Designing an antibody against a DUF6680 family protein

The starting design was an antibody Fv modelled against a DUF6680 family protein from Bradyrhizobium, or possibly one domain of it. Nothing was measured in a laboratory: the structures were computed, and each change was judged by prediction alone.

Starting design: VH: EVQLVESGGGLIQPGGSLRLSCAASGLTVSKYWMSWVRQAPGKGLEWVSVIDNDGDTEYADSVKGRFTISRDNSKNTLYLQMNSLRAEDTAVYYCAREGFGFTSWGQGTLVTVSS VL: DIQMTQSPSSLSASVGDRVTITCQASQDISDFLNWYQQKPGKAPKLLIYDASNLHTGVPSRFSGSGSGTDFTFTISSLQPEDIATYYCQQNLDGVTTFGQGTRLEIK

Target: MEGFREKNARRLTIFRTLMATRATNQSPAHVEALNAAPIDFYKDKQVMDAWEEYFMHLTSEPGNNPTWGPRRVDLFVKLLALIGAKVGYDFNVAQMNRIYFPNGRSRHR

A model of the two together, with the target as the first chain:
């Protein structure tokens, strides 16, 4: 079995990179972290379901849909909450929205 | 409300064994990373051990091979089995839940290792 | 292992003063650094997580900054109830290390 540090270092790196690039979802770092997540979370159905939902939304066409952007953020925050729980972070969607919009601008309006 | 209540501390001779318990309410211990953190009298905080929500564990070098962290999910309780106790293990032992940092702490249980 | 060097070891300040405590990591820990307050006889309380994020319910006079190896904790206007020992903690990979602590006193 892989050791605690090796497993969690990779998972923490994925989580941290997704957090750091939360506003730049097209950046190479964001995409690389997103693509790496299935490898480290393969056996976690909740994480993988959220990952698939976020990934599928990212590959869909925004068109003139005014909810495409807000939905992207909702799906991303859900994925981050699930990954965060696996790497020792305890938060919910409301806490995640505050982190995502640190200057007080928030989706909860 | 989250509550963590440690018990099992006391006075023990060097070389002895002791098992600490941390009873949780308001959270499910198996959903979170749970840690033991100790503080020797008048000293700073020292992390001791962690169990993650997969059940994988790690230990500080100073206790590796002597201490075992575990949990009983049916009792919602975290444990620290301490063997081969030494004078330097004398401390207040806290259990703590990881969240964004250690967001919930118990009030601690004192372990004194003395002749 | 990652060593955390906290400065100063103790510090005296007056009510209303700006107080600054620093923490230095022996290697890059990105922003995986937390700050705790501990009063005598009590368990520690989380104040700041991941370098700069204020934990729920913590007064806004507390703040944190930094990344990599150098981190700063600030109390913008010291209050009498802020008398405590403050600890930094790195948590890069779940195997965590605390700084030695800073004892804060009122002059």
């Amino acid at each position: 079995m892989e050791g605690f540090r090796e497993k969690n270092a990779r998972r923490l790196t994925i989580f941290r990179t997704l957090m750091a690039t939360r506003a730049t979802n097209q950046s190479p770092a964001h995409v690389e972290a997103l693509n790496a997540a299935p490898i480290d979370f393969y056996k976690d159905k909740q994480v993988m379901d959220a990952w698939e939902e976020y990934f599928m939304h990212l590959t869909s066409e925004p068109g003139n849909n005014p909810t495409w952007g807000p939905r992207r953020v909702d799906l991303f925050v859900k994925l981050l909450a699930l990954i965060g729980a696996k790497v020792g972070y305890d938060f919910n969607v409301a806490q995640m929205n505050r982190i995502y919009f640190p200057n007080g601008r928030s989706r909860h309006r | 409300e989250v509550q963590l209540v440690e018990s099992g501390g006391g006075l023990i001779q060097p070389g002895g064994s002791l098992r600490l318990s941390c009873a949780a309410s308001g959270l499910t211990v198996s959903k979170y990373w749970m840690s033991w953190v100790r503080q020797a009298p008048g000293k700073g905080l020292e992390w001791v051990s962690v169990i993650d929500n997969d059940g994988d564990t790690e230990y500080a070098d100073s206790v590796k091979g002597r201490f075992t962290i575990s949990r009983d999910n049916s009792k919602n309780t975290l444990y620290l089995q301490m063997n081969s106790l030494r004078a330097e293990d004398t401390a207040v032992y806290y259990c703590a839940r990881e969240g964004f940092g250690f967001t919930s702490w118990g009030q601690g249980t004192l372990v004194t290792v003395s002749s | 292992d990652i060593q955390m060097t906290q400065s100063p070891s103790s510090l005296s300040a007056s009510v209303g003063d700006r107080v600054t405590i620093t923490c230095q990591a022996s290697q890059d820990i990105s922003d995986f650094l937390n700050w705790y307050q501990q009063k005598p006889g009590k368990a520690p309380k989380l104040l700041i997580y991941d370098a700069s994020n204020l934990h729920t319910g913590v007064p806004s006079r507390f703040s944190g900054s930094g990344s990599g190896t150098d981190f700063t904790f600030t109390i913008s206007s010291l209050q009498p109830e802020d008398i405590a020992t403050y600890y930094c903690q790195q948590n890069l990979d779940g195997v965590t290390t605390f700084g030695q602590g800073t004892r804060l006193e009122i002059k």

Numbering is sequential along each chain. H: and L: mark the antibody's heavy and light chains, and unprefixed residues are the target's.

The antibody straddled the target's N-terminal helix and the loop from G88 to F91. In CDR-H2, H:D52, H:D54 and H:D56 formed salt bridges with K7, while H:W33, H:V50 and L:V95 gathered around F4. On the loop, H:F100 lay against Y89, D90 and F91, and H:R97 paired with D90. L:F32 rested against R16 and Y89. Each new design was built from the best so far, the incumbent, and compared with it.

Design 1, L:L92Y in CDR-L3, ranked about level with the start. The leucine had grazed L12 and R16, and the tyrosine grazed only L12. The ring apparently found little to do, and the start remained the incumbent.

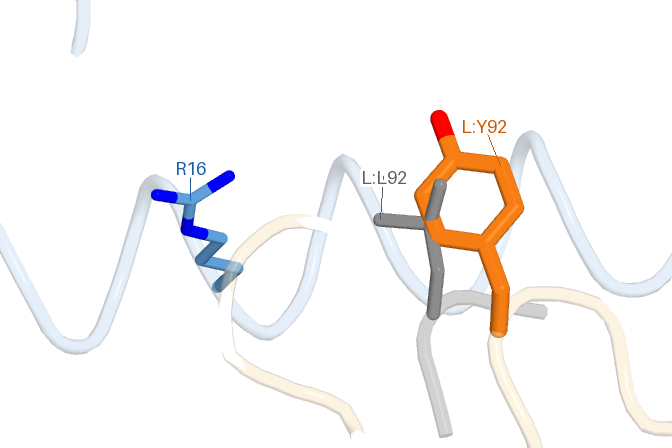
L:L92Y near R16, with the old side chain gray, the new one orange and target residues blue, as in all close-ups. The close-ups each come from a single predicted structure, whose polar contacts are dashed; the discussion ignores those that don't recur across predictions.

In design 2, L:T56N in CDR-L2 was predicted to be tolerated, without advantage. Threonine had made no lasting contact, and asparagine only brushed N92. This polar swap at the rim was not kept.

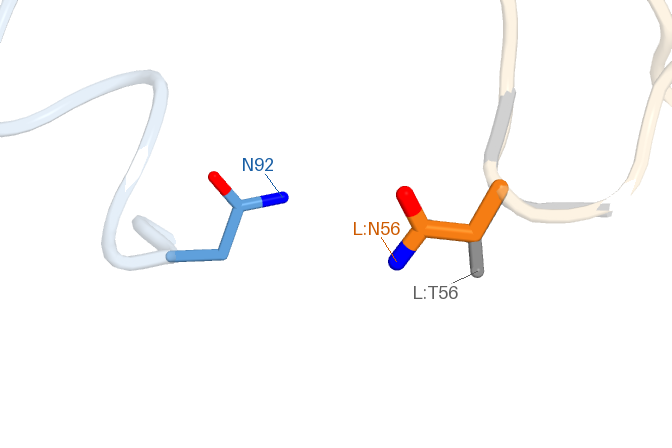
L:T56N near N92, with the old binder laid onto the new pose.

Design 3 combined L:D31Y/F32W in CDR-L1 and ranked better, becoming the incumbent. Neither residue at L:31 steadily touched the target. The tryptophan kept the phenylalanine's contact with R16 but not with Y89. A broad indole can suit an arginine's flat, charged end, though the credit cannot be divided between these changes.

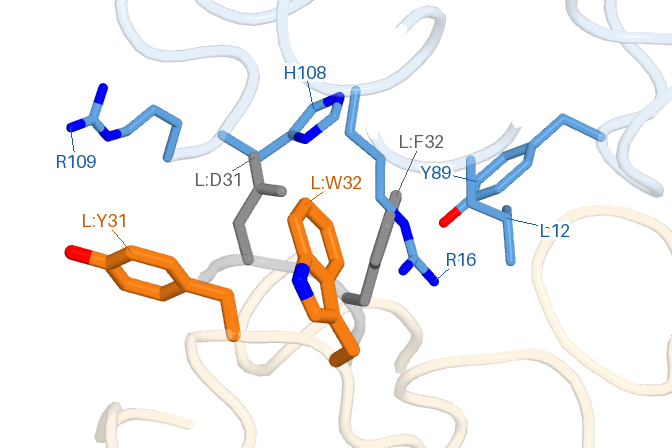
L:D31Y/F32W with L12, R16, Y89, H108 and R109.

Design 4, H:D56P/R97V, ranked far worse and was dropped. Proline touched F4 but gave up the salt bridge to K7, and valine lost the one to D90. H:Y32 gained a hydrogen bond to D90, evidently too little compensation. Either lost charge, or proline's constraint on the backbone, could have been responsible.

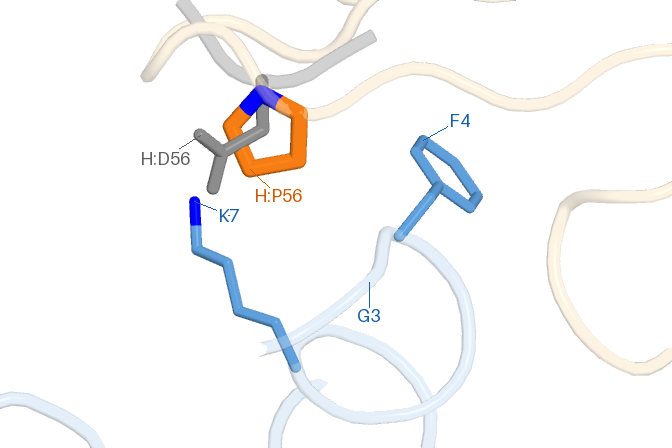
H:D56P with G3, F4 and K7.

H:D54I, alone in design 5, was predicted to be severely damaging. In the incumbent, this aspartate formed salt bridges with K7, R11 and K86, whereas isoleucine merely leaned on K7. That basic cluster seemed to need a countercharge, so the aspartate stayed.

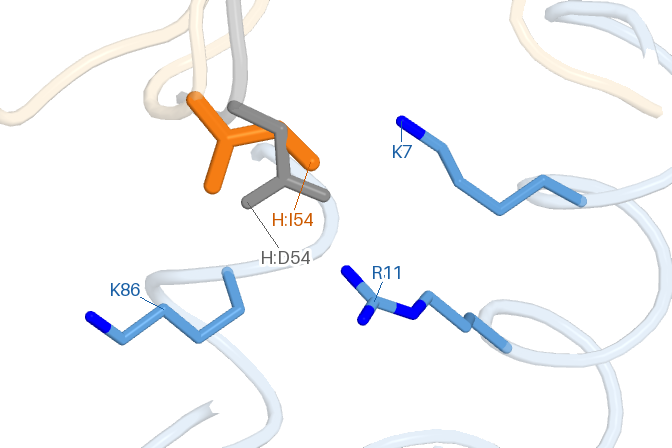
H:D54I with K7, R11 and K86.

Design 6 carried L:N91S/G94S in CDR-L3 and ranked much worse, with no reliable placement on the target. L:N91 had made a backbone hydrogen bond to R16, and L:G94 had lightly touched F4 and L12. Glycine permits turns that serine resists, so the loop may have been distorted, but neither change was isolated. Both were discarded.

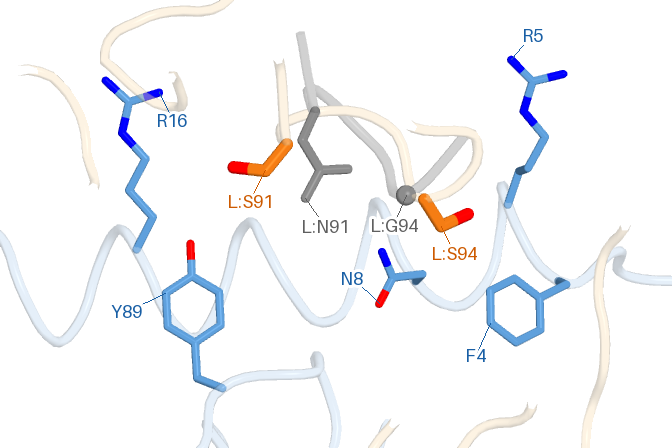
L:N91S/G94S with F4, R5, N8, R16 and Y89.

For design 7, H:R97S/L:W32L, the prediction was again heavy damage and no dependable pose. The pair removed the arginine that bridged to D90 and the aromatic face against R16. Both designs lacking H:R97 had now fared badly, although each carried another change. The incumbent stood.

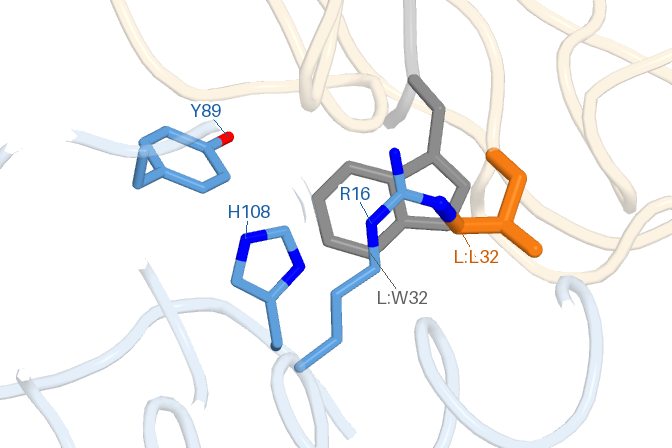
L:W32L with R16, Y89 and H108.

Design 8, H:E98V in CDR-H3, was predicted to be advantageous and took over as incumbent. Valine sat against G88 as glutamate had, and L:D50 gained contact with Y89. Glycine offers no side chain to pair with a charge, and D90 is close by, so a small nonpolar residue plausibly fitted better than an acid.

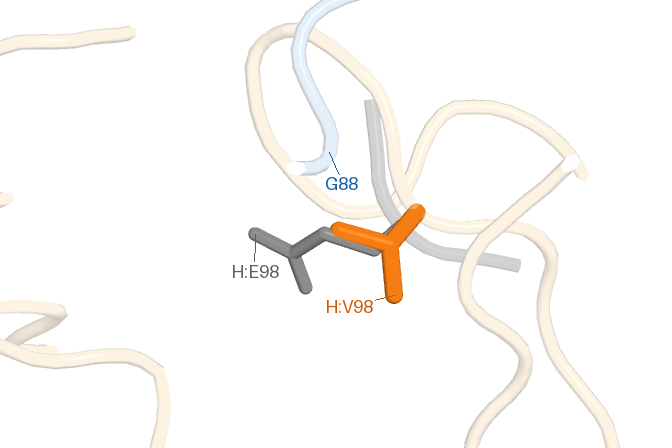
H:E98V beside G88.

Design 9, L:Y49L/L92P, ranked worse and was set aside. The framework tyrosine's faint contact with Q95 disappeared, while proline preserved the backbone hydrogen bond from L:92 to R16. Elsewhere H:D56 reached F4, but H:V98 left G88 and L:D50 let go of Y89. The cost may have lain in that looser hold on the target loop.

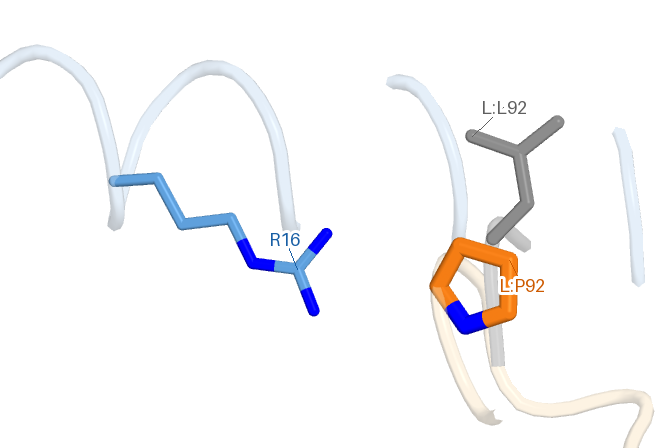
L:L92P beside R16.

L:W32Y/V95I made design 10, which also ranked below the incumbent. Tyrosine still met R16, and isoleucine still met F4 and R5. H:D56 again reached F4, and L:D50 lost its hydrogen bond and packing with Y89. Conservative changes could thus keep their own partners while a contact elsewhere gave way. Neither was retained.

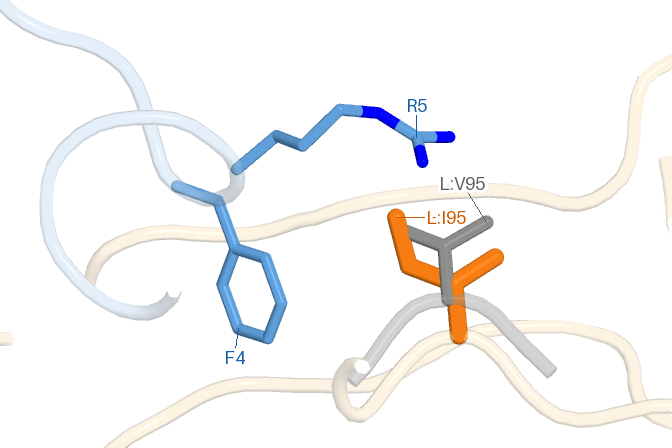
L:V95I with F4 and R5.

Design 11, H:D52H, ranked far worse and could not be placed with confidence. The aspartate had touched F4, paired with K7 and hydrogen-bonded to N8. Histidine is bulkier and lacks the negative charge, so it probably could not fill that niche. H:D52 stayed.

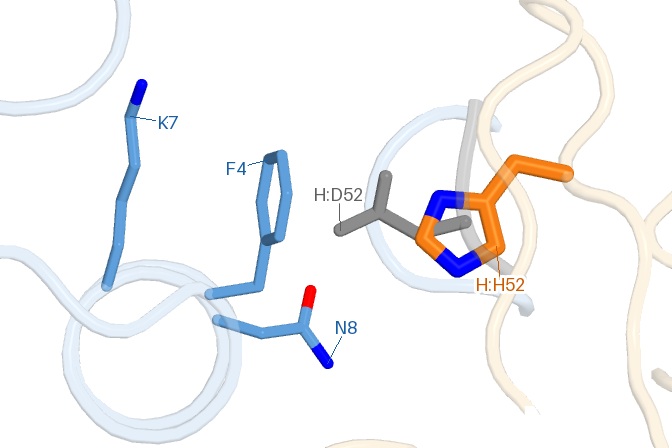
H:D52H with F4, K7 and N8.

In design 12, L:V95L was predicted to be damaging and was rejected. Leucine touched F4 and R5 just as valine had, yet the packing of H:V98 with G88 and of L:D50 with Y89 was lost. Taken with design 10, this suggested that extra bulk here nudged the antibody away from the target loop.

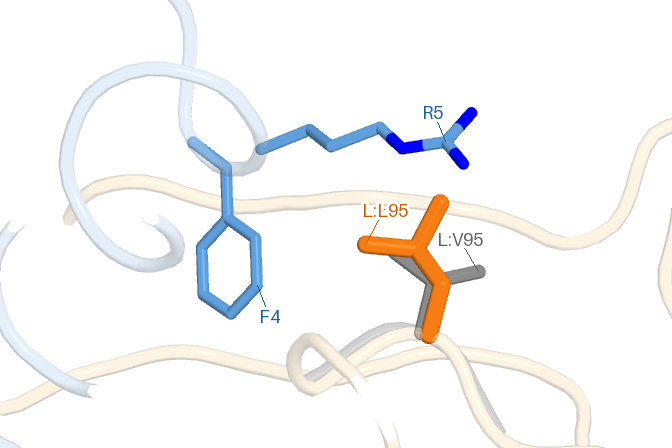
L:V95L with F4 and R5.

Design 13, H:G99Q in CDR-H3, left the ranking essentially unchanged. Like glycine, glutamine only skimmed G88, Y89 and D90. H:F100 gained a backbone hydrogen bond with G88 but lost contact with D90, and H:V98 slipped off G88. The gain and losses may have cancelled, and the incumbent kept its glycine.

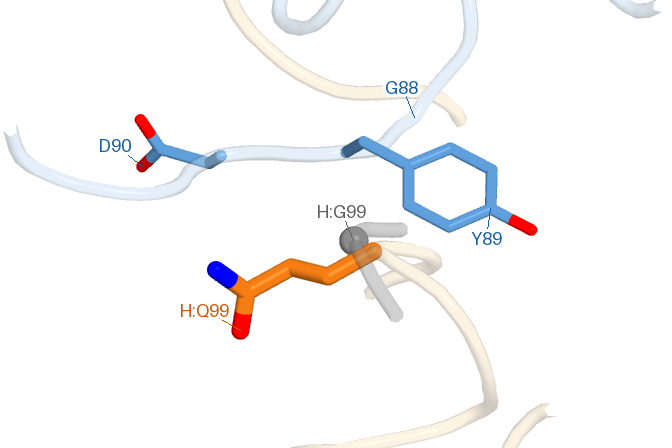
H:G99Q with G88, Y89 and D90.

With H:N53S in CDR-H2, design 14 ranked better and became the incumbent. Asparagine had rested against K86, whereas serine hydrogen-bonded to its backbone. H:F100 also reached Q95, and L:Y49 hydrogen-bonded to R98. A short hydroxyl side chain seemed well suited to the exposed backbone at the end of this helix.

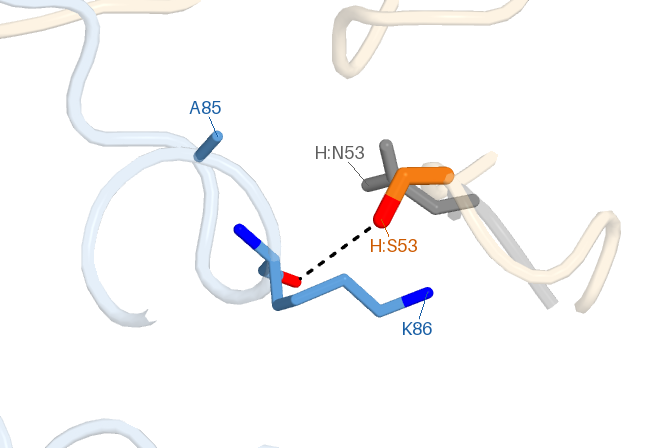
H:N53S with A85 and K86.

Design 15, H:W33I in CDR-H1, ranked worse and was not kept. Tryptophan had spanned F4, N8, V87 and G88 and hydrogen-bonded to the K86 backbone. Isoleucine reached only V87 and G88, and H:D52 lost its bond to N8, among other rearrangements. The indole apparently tied both parts of the site together, with a reach and a hydrogen-bond donor that isoleucine lacked.

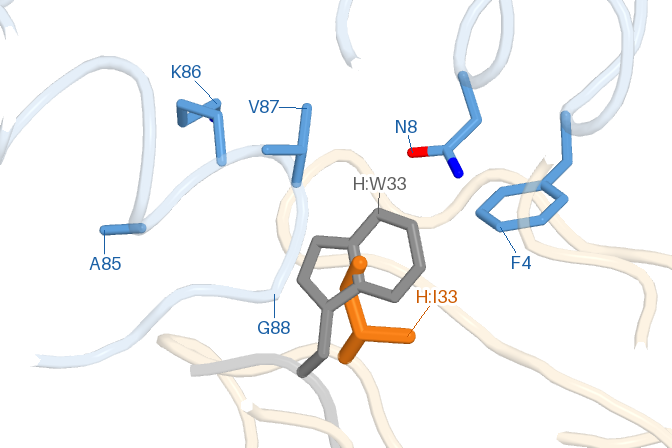
H:W33I with F4, N8, A85, K86, V87 and G88.

Design 16, H:Y32R/F102I, was predicted to be advantageous, and both changes entered the incumbent. In CDR-H1, tyrosine's simple contact with D90 became a salt bridge, while H:102 made no steady target contact in either form. H:S53 gained packing with K86, and L:Y49 lost its bond to R98. The new charge pair was the likelier explanation, though an indirect effect of the isoleucine could not be excluded.

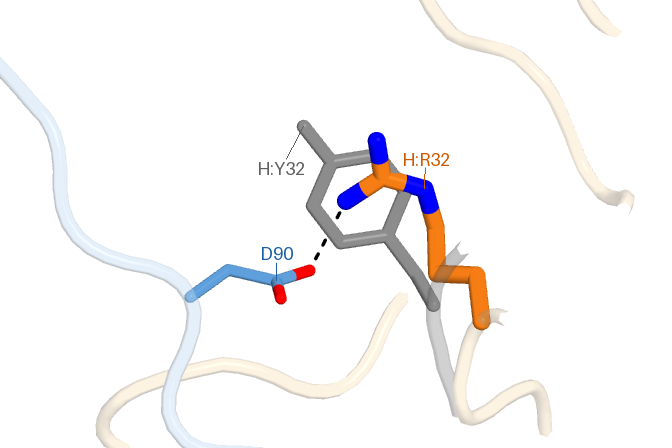
H:Y32R beside D90.

Design 17, H:S53D/L:D93P, ranked far worse and was discarded. The new aspartate gained a salt bridge to K86 but lost serine's bond to its backbone. Proline stayed against R5 and A9 but gave up the salt bridge to R5. Although L:W32 picked up L12, the backbone hydrogen bonds of L:N91 and L:L92 to R16 vanished. Proline may have reshaped CDR-L3, but the blame could not be assigned.

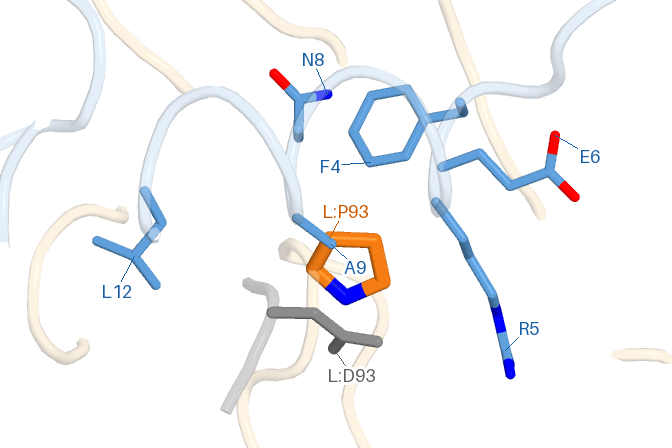
L:D93P with F4, R5, E6, N8, A9 and L12.

Design 18, L:N91Q, ranked worse and was also dropped. The backbone hydrogen bond to R16 survived, but L:D50 lost both its hydrogen bond and its packing with Y89. The longer amide may have disturbed the fit around that tyrosine.

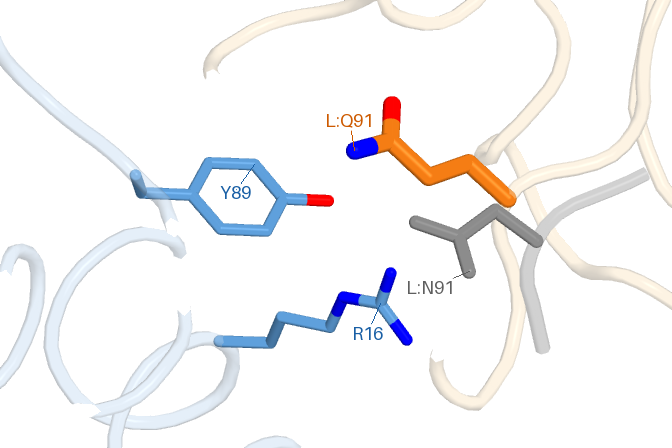
L:N91Q with R16 and Y89.

The best design overall was therefore design 16, carrying H:Y32R/N53S/E98V/F102I and L:D31Y/F32W. It ranked far better than the start, with a confidently predicted interface.

Final design: VH: EVQLVESGGGLIQPGGSLRLSCAASGLTVSKRWMSWVRQAPGKGLEWVSVIDSDGDTEYADSVKGRFTISRDNSKNTLYLQMNSLRAEDTAVYYCARVGFGITSWGQGTLVTVSS VL: DIQMTQSPSSLSASVGDRVTITCQASQDISYWLNWYQQKPGKAPKLLIYDASNLHTGVPSRFSGSGSGTDFTFTISSLQPEDIATYYCQQNLDGVTTFGQGTRLEIK

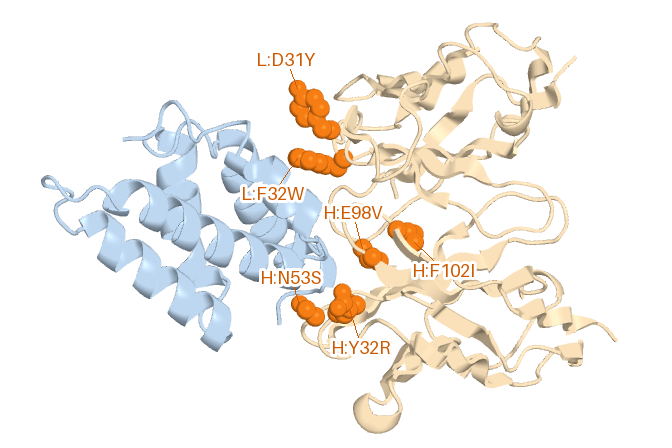
The whole final complex, with the target pale blue, the binder pale orange and side chains that differ from the start as orange spheres.

For this target, the predictions favored matched charges on both sides of the site. Acids at H:52 and H:54 faced the basic patch of K7, R11 and K86, and replacing either was very costly. Arginines at H:32 and H:97 faced D90, and acids at H:56 and L:93 met K7 and R5, although these four were only tested in paired changes.

Between the charges, the predictions favored tryptophan at H:33 to span F4 and G88, serine at H:53 for the K86 backbone, and valine at H:98 against G88. The best design also had tryptophan at L:32 against R16 and the unvaried H:F100 along the target loop. CDR-L3 did best with asparagine at L:91, valine at L:95 and its backbone bonded to R16. The things to avoid were removing the CDR-H2 acids, shrinking H:W33, and enlarging L:91 or L:95, which repeatedly came with a weaker modelled contact between L:D50 and Y89.